# Interface mutations in a minibinder against a Clostridium protein

The starting design was a 74-residue minibinder modelled against a putative gamma-glutamylcyclotransferase from Clostridium.

Target sequence: MYKFYLFSYGTLMDVKIQKILFEQEIAMVDALLEDYKLYADTDGYFYVKKYVGNVIHGKILELTKEQMWIADQWEDIPMYLRKKVSIKLKNGENRKAFIYEKNNVQSEIAVNYDSLSNLPIEEVIKEAQKIKEIIRLRIKDKSFVYGDI

Starting binder sequence: MRRLRFTRNGRDFVVLAEPQLSRSGAPVQALSVFGEDGEYIIYLEEPDPDATDDDVRAFLENQSDDQFEAADAD

Predicted complex (target, then binder):
């Protein structure tokens, strides 16, 4: 059985957002993303860029394929690019996990480290509810299993 | 919804394409990409909601190899 491991540094770590998007809390493990730096974009959401010597504190989320499909929609690919990188765990071991990074961003707005985005949480919640309704309609109309179409 | 096939670097994919609204509310061509074993690969949005199968294949060809990495087996 295949699992998706996603390193998150932003809104997907918020339990309220998880409950909206995934209809459950997601198991999370503390982890470090080395050689990346955290920024905010003009839309208030966070992104990461390669930055040698820097370390980002975040969490690895263990997702099913349906949950990863939802996460990809939340990240609005290809606005963010998804790539697999090595992530450091608290015990010093490494694990491969996906990250979302943003290419060609010129804005390097300061991060509010007390939150998971520079947006008020109420705005993030409204956006999550909006995309969840769209996703719910997609799920209702489709088999998620290859070959059912 | 349309079902089309796409081959990249010797790997075969099944793509489900459907006109949809993006998170921002813009009309897009929503693409769900699966491997030949039915494994989920990635979700992508092409900006043209009226993209043909050839337009979709061209869009996918322009994506980096990173976008098509599969999940790890457990």

The binder's fourth strand ran through the middle of the interface, hydrogen bonding through its backbone to target Asp72, Ile77 and Arg82, while the preceding Tyr40 lay against the target helix bearing Lys65, Met68 and Trp69. On one side, binder Arg23 reached from a loop to target Trp74 and Glu127. On the other, the binder's acidic C-terminal tail followed the target strand from Leu81 to Lys84 and ended at the target's N-terminus.

All structures and effects described here were predicted by modelling, and none was tested experimentally. Each mutant was made from, and compared with, the best design at that point, called the baseline.

## The strands, the Arg23 loop and the tail

For the mutation Arg8Lys, predicted binding was essentially unchanged relative to the baseline. Neither residue made a lasting contact with the target from this position in the first strand, and the exchange preserved the positive charge. Arg8 was retained.

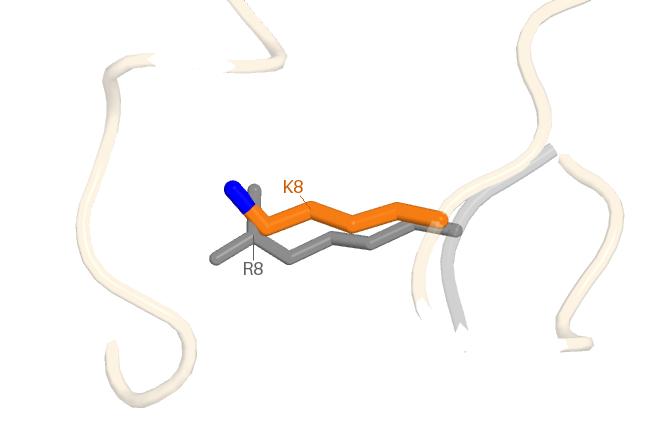
Arg8Lys, with the old side chain gray and the new one orange; target residues, blue in the close-ups, are here too distant to be drawn. Here and below, any dashes link polar atoms that lie close in one sampled model; the text goes by what most predictions agree on, which may be fewer bonds.

Of the baseline and the Ala73Pro mutant, neither was predicted to be the better binder. Proline rested against target Tyr2 as alanine had, suggesting that the end of the tail could accept a more constrained backbone without profiting from it. The baseline stood.

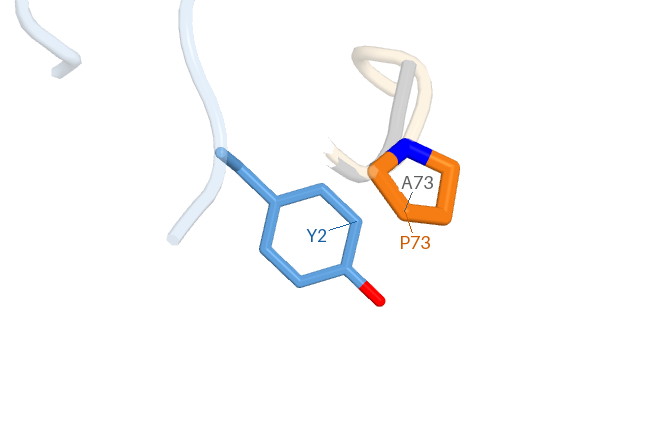
Ala73Pro beside target Tyr2.

Introduced into the fourth strand, Tyr43Ile left the predicted affinity about the same and was not adopted. Isoleucine still met target Trp69 and Gln73, but lacked the hydrogen bonds and packing that tyrosine had made with Asp72 and Arg138. A smaller hydrophobic side chain was apparently sufficient here.

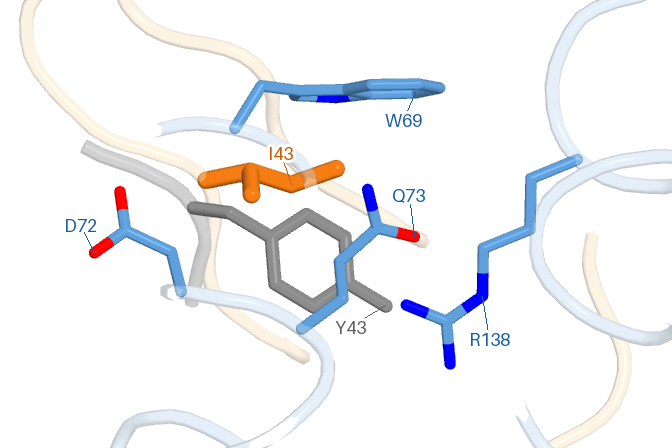
Tyr43Ile with target Trp69, Asp72, Gln73 and Arg138.

The Ser24Asp form of the binder was predicted to grip the target far less tightly and was discarded. The loop serine had only grazed target Lys130, and the mutant could not be placed reliably, so no new contacts could explain the loss. Repulsion from nearby target Glu127 or a change in loop shape remained conjectures.

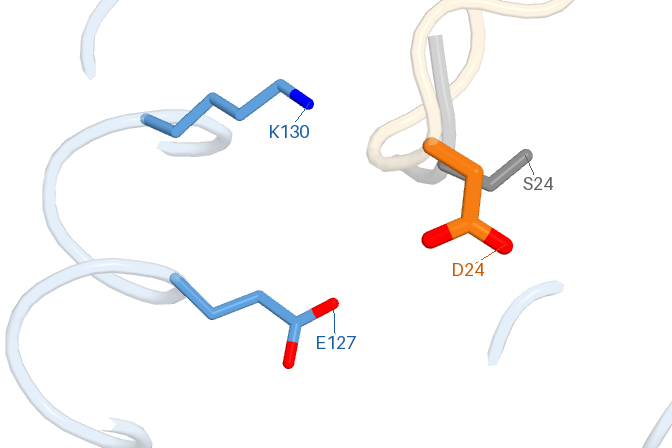
Ser24Asp superimposed on the baseline pose, near target Glu127 and Lys130.

With Leu44Pro, predicted binding was greatly weakened, and the baseline stood. Leucine had packed against target Ile77, which proline scarcely reached, and neighbouring binder Tyr43 lost its packing with target Asp72. Proline lacks an amide hydrogen and suits most strand positions poorly, so it may have distorted the fourth strand as well as removing a hydrophobic contact.

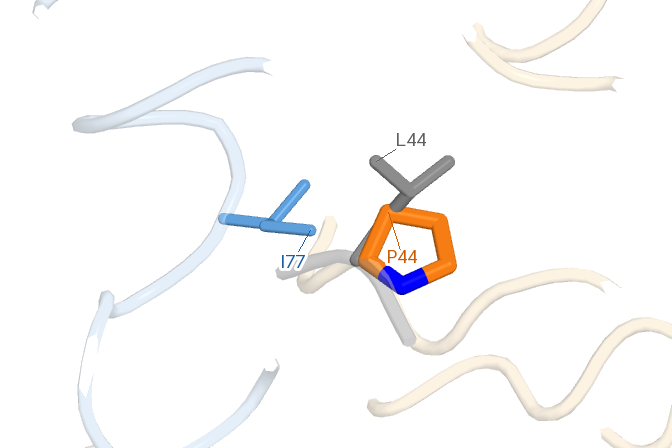
Leu44Pro beside target Ile77.

Between the baseline and the Ala71Leu mutant, the better predicted binder was the baseline. Alanine in the tail had rested on target Tyr2 and Phe4, whereas leucine engaged Phe4, Tyr5, Lys84 and the stretch from Lys96 to Phe98. Meanwhile binder Phe59, Gln67 and Ala73 lost packing with the target, suggesting that the larger side chain was accommodated at the expense of the surrounding chain.

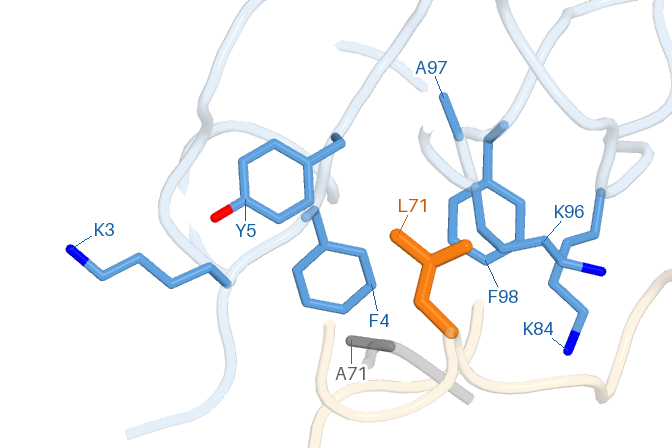
Ala71Leu among target Phe4, Tyr5, Lys84, Lys96 and Phe98.

Introduced together, Arg23Ile/Ala30Glu/Phe34Tyr severely compromised the predicted affinity and were rejected. Binder Arg23 had formed a salt bridge with target Glu127 and hydrogen bonds with Tyr45, Trp74 and Lys130; isoleucine merely lay against Asp76 and Ile131. In the third strand, Glu30 gained a salt bridge to target Arg138, and Tyr34 a hydrogen bond to the backbone of target Phe144. Loss of the arginine network was a plausible cause, although this mutant did not isolate it.

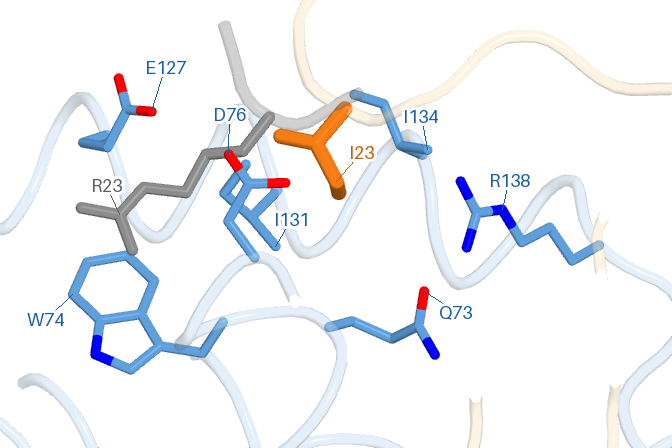
Arg23Ile with target Trp74, Asp76, Glu127 and Ile131.

The Arg23Trp form was predicted to hold the target much more loosely, so arginine stayed. Tryptophan packed against target Asp76, Glu127 and Ile131 and kept the backbone hydrogen bond to Lys130, but the salt bridge and the bonds to Tyr45 and Trp74 disappeared. This single mutation implied that bulk could not replace the charge and hydrogen bond donors of the guanidinium group.

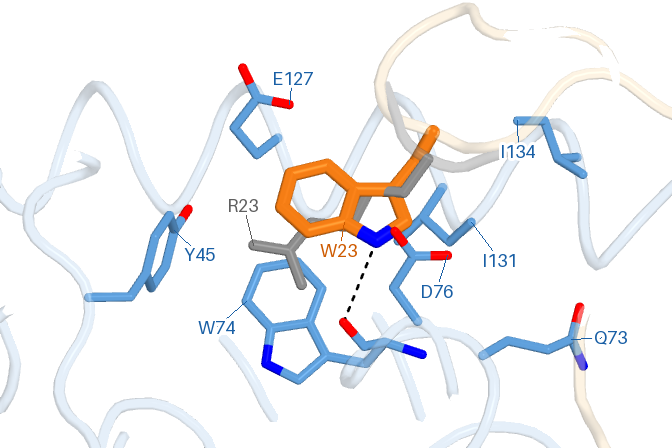
Arg23Trp with target Tyr45, Trp74, Asp76, Glu127 and Ile131.

## The C-terminal segment and outlying positions

For Leu4Ile/Gln63Phe/Ala70Glu, predicted binding improved, and the mutant became the baseline. Binder position 4 had no persistent target contact with either residue, and Glu70 only brushed target Lys84 and Phe98, where alanine had made a backbone hydrogen bond to Lys84. Binder Phe63 settled on target Pro78 and Leu81, a hydrophobic patch that glutamine had hardly reached, while binder Phe59 gave up its packing on Pro78. The new ring was the likeliest contributor, but the three effects were not separated.

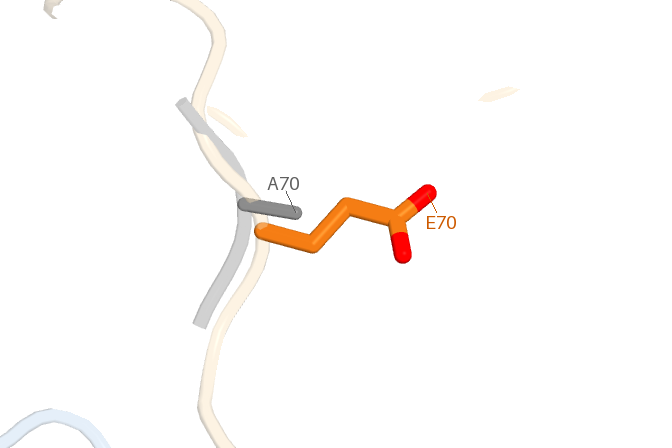
Ala70Glu, with no target residue near enough to be drawn.

Of the new baseline and its Ala71Gly mutant, the mutant was the better predicted binder and was carried forward. Alanine had packed against target Tyr2 and Phe4, whereas glycine only skimmed these and their neighbours. No added contact accounted for the gain. Given the earlier leucine result, less bulk or greater backbone freedom may have let the tail lie more comfortably.

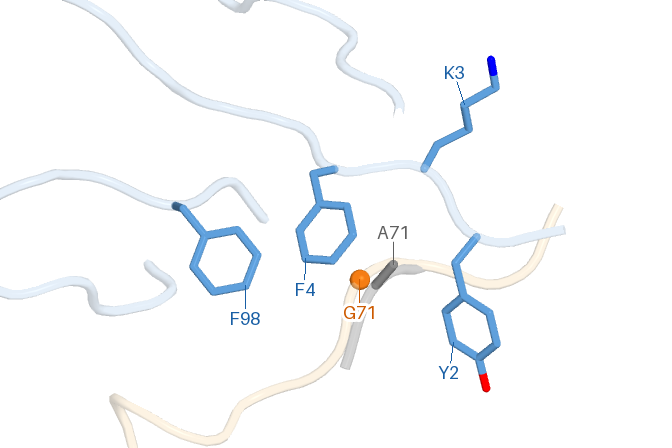
Ala71Gly with target Tyr2, Lys3, Phe4 and Phe98.

Placed at the same position, Gly71Phe sharply reduced the computed affinity, and glycine was kept. The ring reached target Lys3 to Tyr5 and Lys96 to Phe98, and binder Glu69 gained a salt bridge to target Lys84. However, binder Asp72 lost its backbone hydrogen bond to target Lys3, and binder Asp66 and Glu69 lost packing with target Lys83 and Phe98, respectively. As with leucine, local contacts seemed to come at the cost of the tail's overall fit.

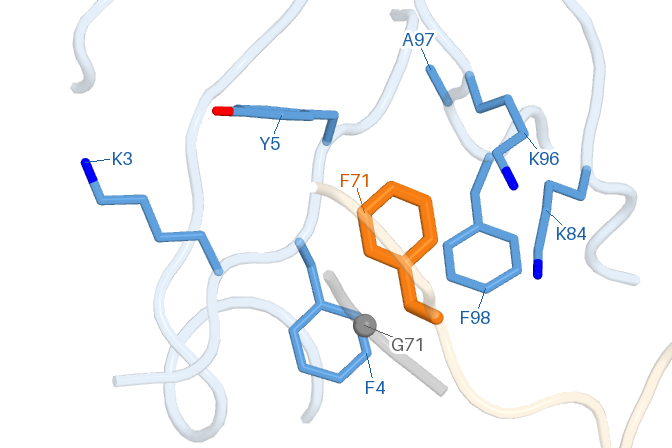
Gly71Phe among target Lys3, Phe4, Tyr5, Lys96 and Phe98.

The Arg23Tyr/Ala30Val/Asp37Phe form was expected to bind far less tightly and was set aside. Binder Ala30 and Asp37 had been only marginally in contact with target Arg138 and Tyr146, whereas Arg23 had been extensively engaged. No dependable complex emerged for the mutant, so blaming the missing arginine was an inference from the earlier replacements.

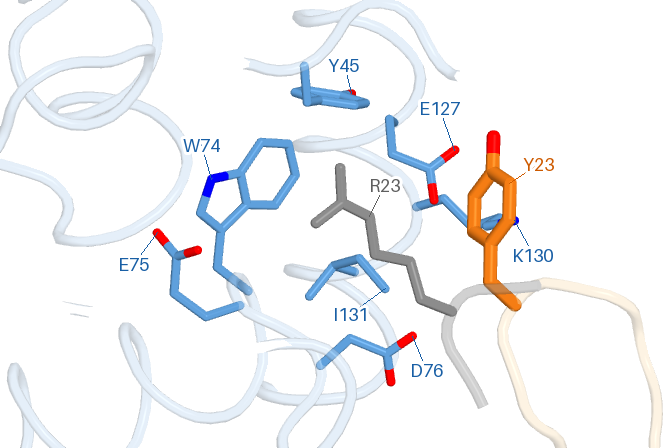
Arg23Tyr superimposed on the baseline pose, with target Trp74, Asp76, Glu127 and Ile131.

With Arg3Met/Phe63Tyr/Glu69Phe, predicted binding fell far below that of the baseline, which was retained. Binder residue 3 shifted from target Ile149 to Tyr146, Tyr63 lost the close fit against target Pro78 and Leu81, and Phe69 found no stable partner where glutamate had lain on target Phe98. The backbone hydrogen bond between binder Glu45 and target Ile77 also vanished. Any of the mutations could have contributed.

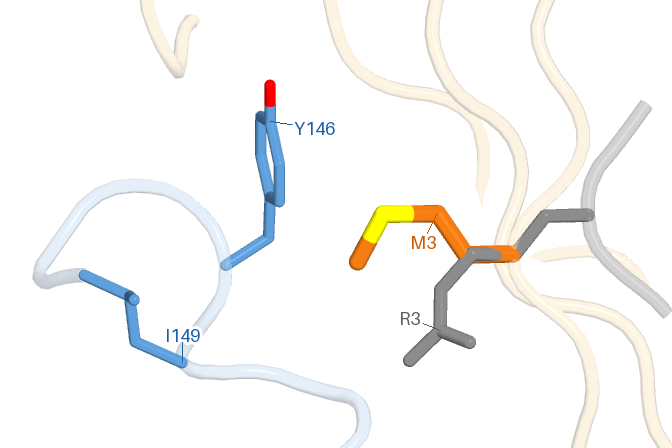
Arg3Met with target Tyr146 and Ile149.

Between the baseline and the single mutant Phe63Tyr, the baseline was by far the better predicted binder. Tyrosine made only glancing contact with target Ile77, Pro78 and Leu81, and binder Asp66 came away from target Lys83. The added hydroxyl was probably costly to bury against this nonpolar patch. This mutation alone could have accounted for the preceding loss, although that did not show its companions to be harmless.

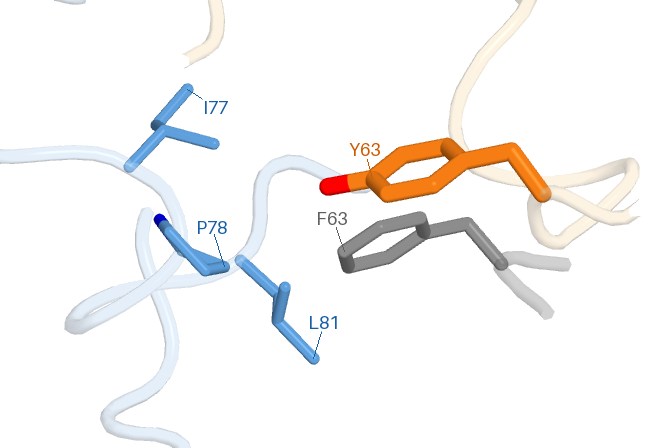
Phe63Tyr with target Ile77, Pro78 and Leu81.

Introduced into the tail, Gln67Leu improved the predicted affinity and entered the baseline. Glutamine had touched target Leu81 and Arg82 and hydrogen bonded to the Arg82 backbone; leucine kept only the Leu81 contact. Hydrogen bonds from binder Arg23 to target Tyr45 and from binder Ser32 to target Trp69 were also lost. A better hydrophobic match with Leu81 may have outweighed these losses.

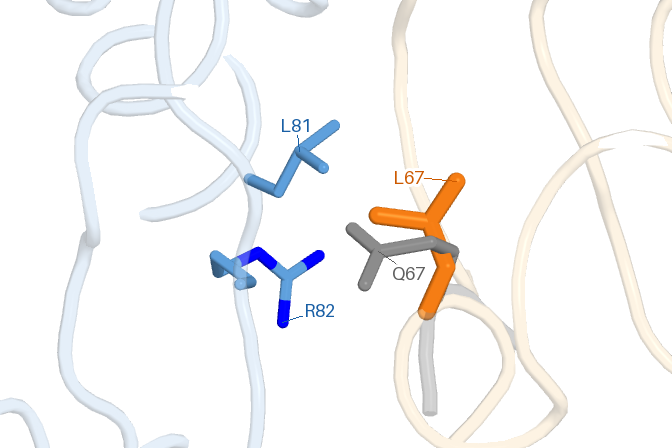
Gln67Leu beside target Leu81 and Arg82.

## Contacts around the target's termini and helices

The Asp72Tyr form of the binder was predicted to grip the target about as tightly as the baseline and was not kept. Tyrosine preserved the backbone hydrogen bond to target Lys3 and the contact with Tyr5. It replaced the salt bridge to target Lys84 with packing against Lys84 and Lys96 and a hydrogen bond to the Lys96 backbone, apparently an even exchange.

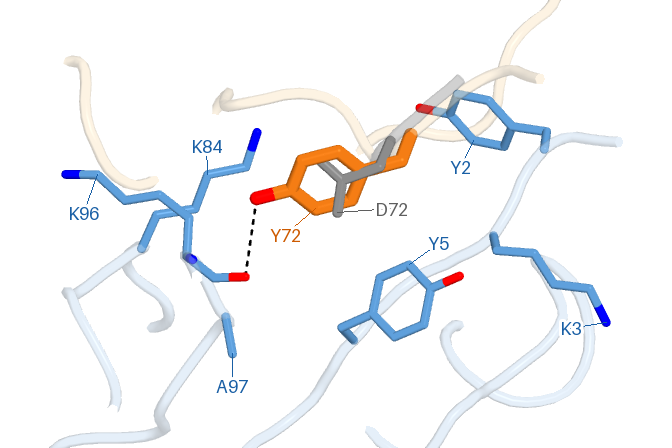
Binder Asp72Tyr with target Lys3, Tyr5, Lys84 and Lys96.

For Phe34Leu, in the third strand, modelled binding was effectively unchanged, and the baseline stood. Phenylalanine had lain against target Ile149, whereas leucine just brushed Tyr146 and Gly147. Binder Arg3 and Val14 also parted from Ile149, suggesting that the target's last residue contributed little.

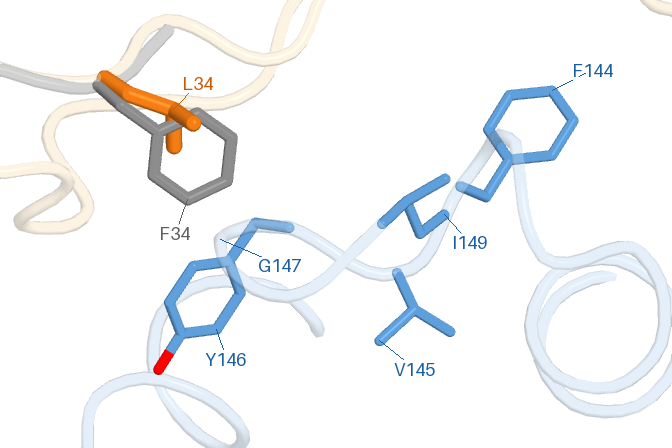
Phe34Leu near target Phe144, Tyr146, Gly147 and Ile149.

Neither the baseline nor the Gln20Lys mutant was predicted to bind better, so glutamine remained. It had only grazed target Arg138 from the second strand, whereas lysine formed a salt bridge with target Asp141. Surface ion pairs often repay little more than the cost of shedding water, which may explain the absence of a gain.

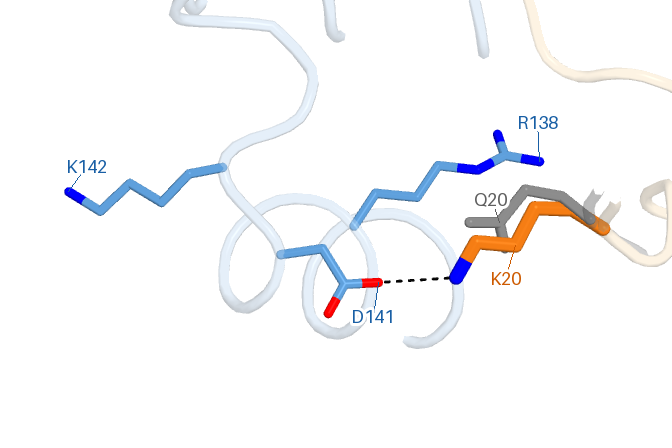
Gln20Lys with target Arg138, Asp141 and Lys142.

Introduced together, Tyr40Gln/Phe59His/Ala73Ser greatly lowered the predicted affinity and were discarded. Binder Tyr40 had packed against target Phe4, Lys65, Met68 and Trp69 and hydrogen bonded to target Asp72; glutamine retained only the Trp69 contact. In the binder's helix, His59 lost a marginal contact with target Pro78, while Ser73 in the tail still met target Tyr2. The tyrosine was the most probable source of the loss, though it was never changed alone.

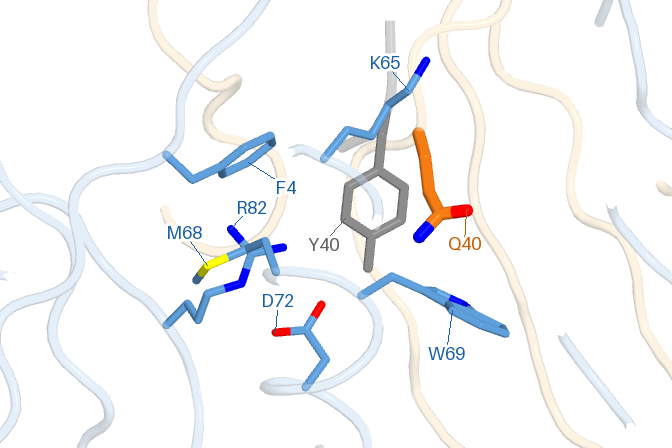
Tyr40Gln with target Phe4, Lys65, Met68, Trp69 and Asp72.

## The interface as a whole

The best design carried Leu4Ile/Gln63Phe/Gln67Leu/Ala70Glu/Ala71Gly. Its interface was modelled with confidence, and it was predicted to bind far better than the starting design.

Final binder sequence: MRRIRFTRNGRDFVVLAEPQLSRSGAPVQALSVFGEDGEYIIYLEEPDPDATDDDVRAFLENFSDDLFEEGDAD

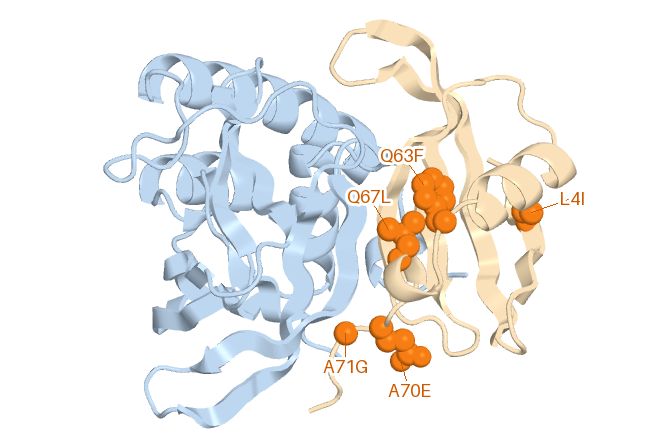
The final complex, with the target pale blue, the binder pale orange and side chains that differ from the start shown as orange spheres.

The predictions favored a binder that combined a polar anchor with hydrophobic cover of target Pro78 and Leu81. The anchor was arginine at binder position 23, paired with target Glu127 and the Trp74 backbone. The cover came from phenylalanine at binder position 63, where even an added hydroxyl was heavily penalized, and leucine at 67. The models also preferred leucine at 44 against target Ile77, glycine at 71 where the tail crossed the target's N-terminal region and, less certainly, tyrosine at 40 against the target helix.

Binder positions 8, 20, 34, 43, 72 and 73 tolerated the single substitutions tried, without benefit. The predictions argued against replacing Arg23, placing aspartate at 24, putting proline at 44 in the fourth strand or adding bulk at 71. Extra contacts were a poor guide by themselves: the favored side chains were those that matched the local chemistry of the target and appeared to leave room for the rest of the binder to fit.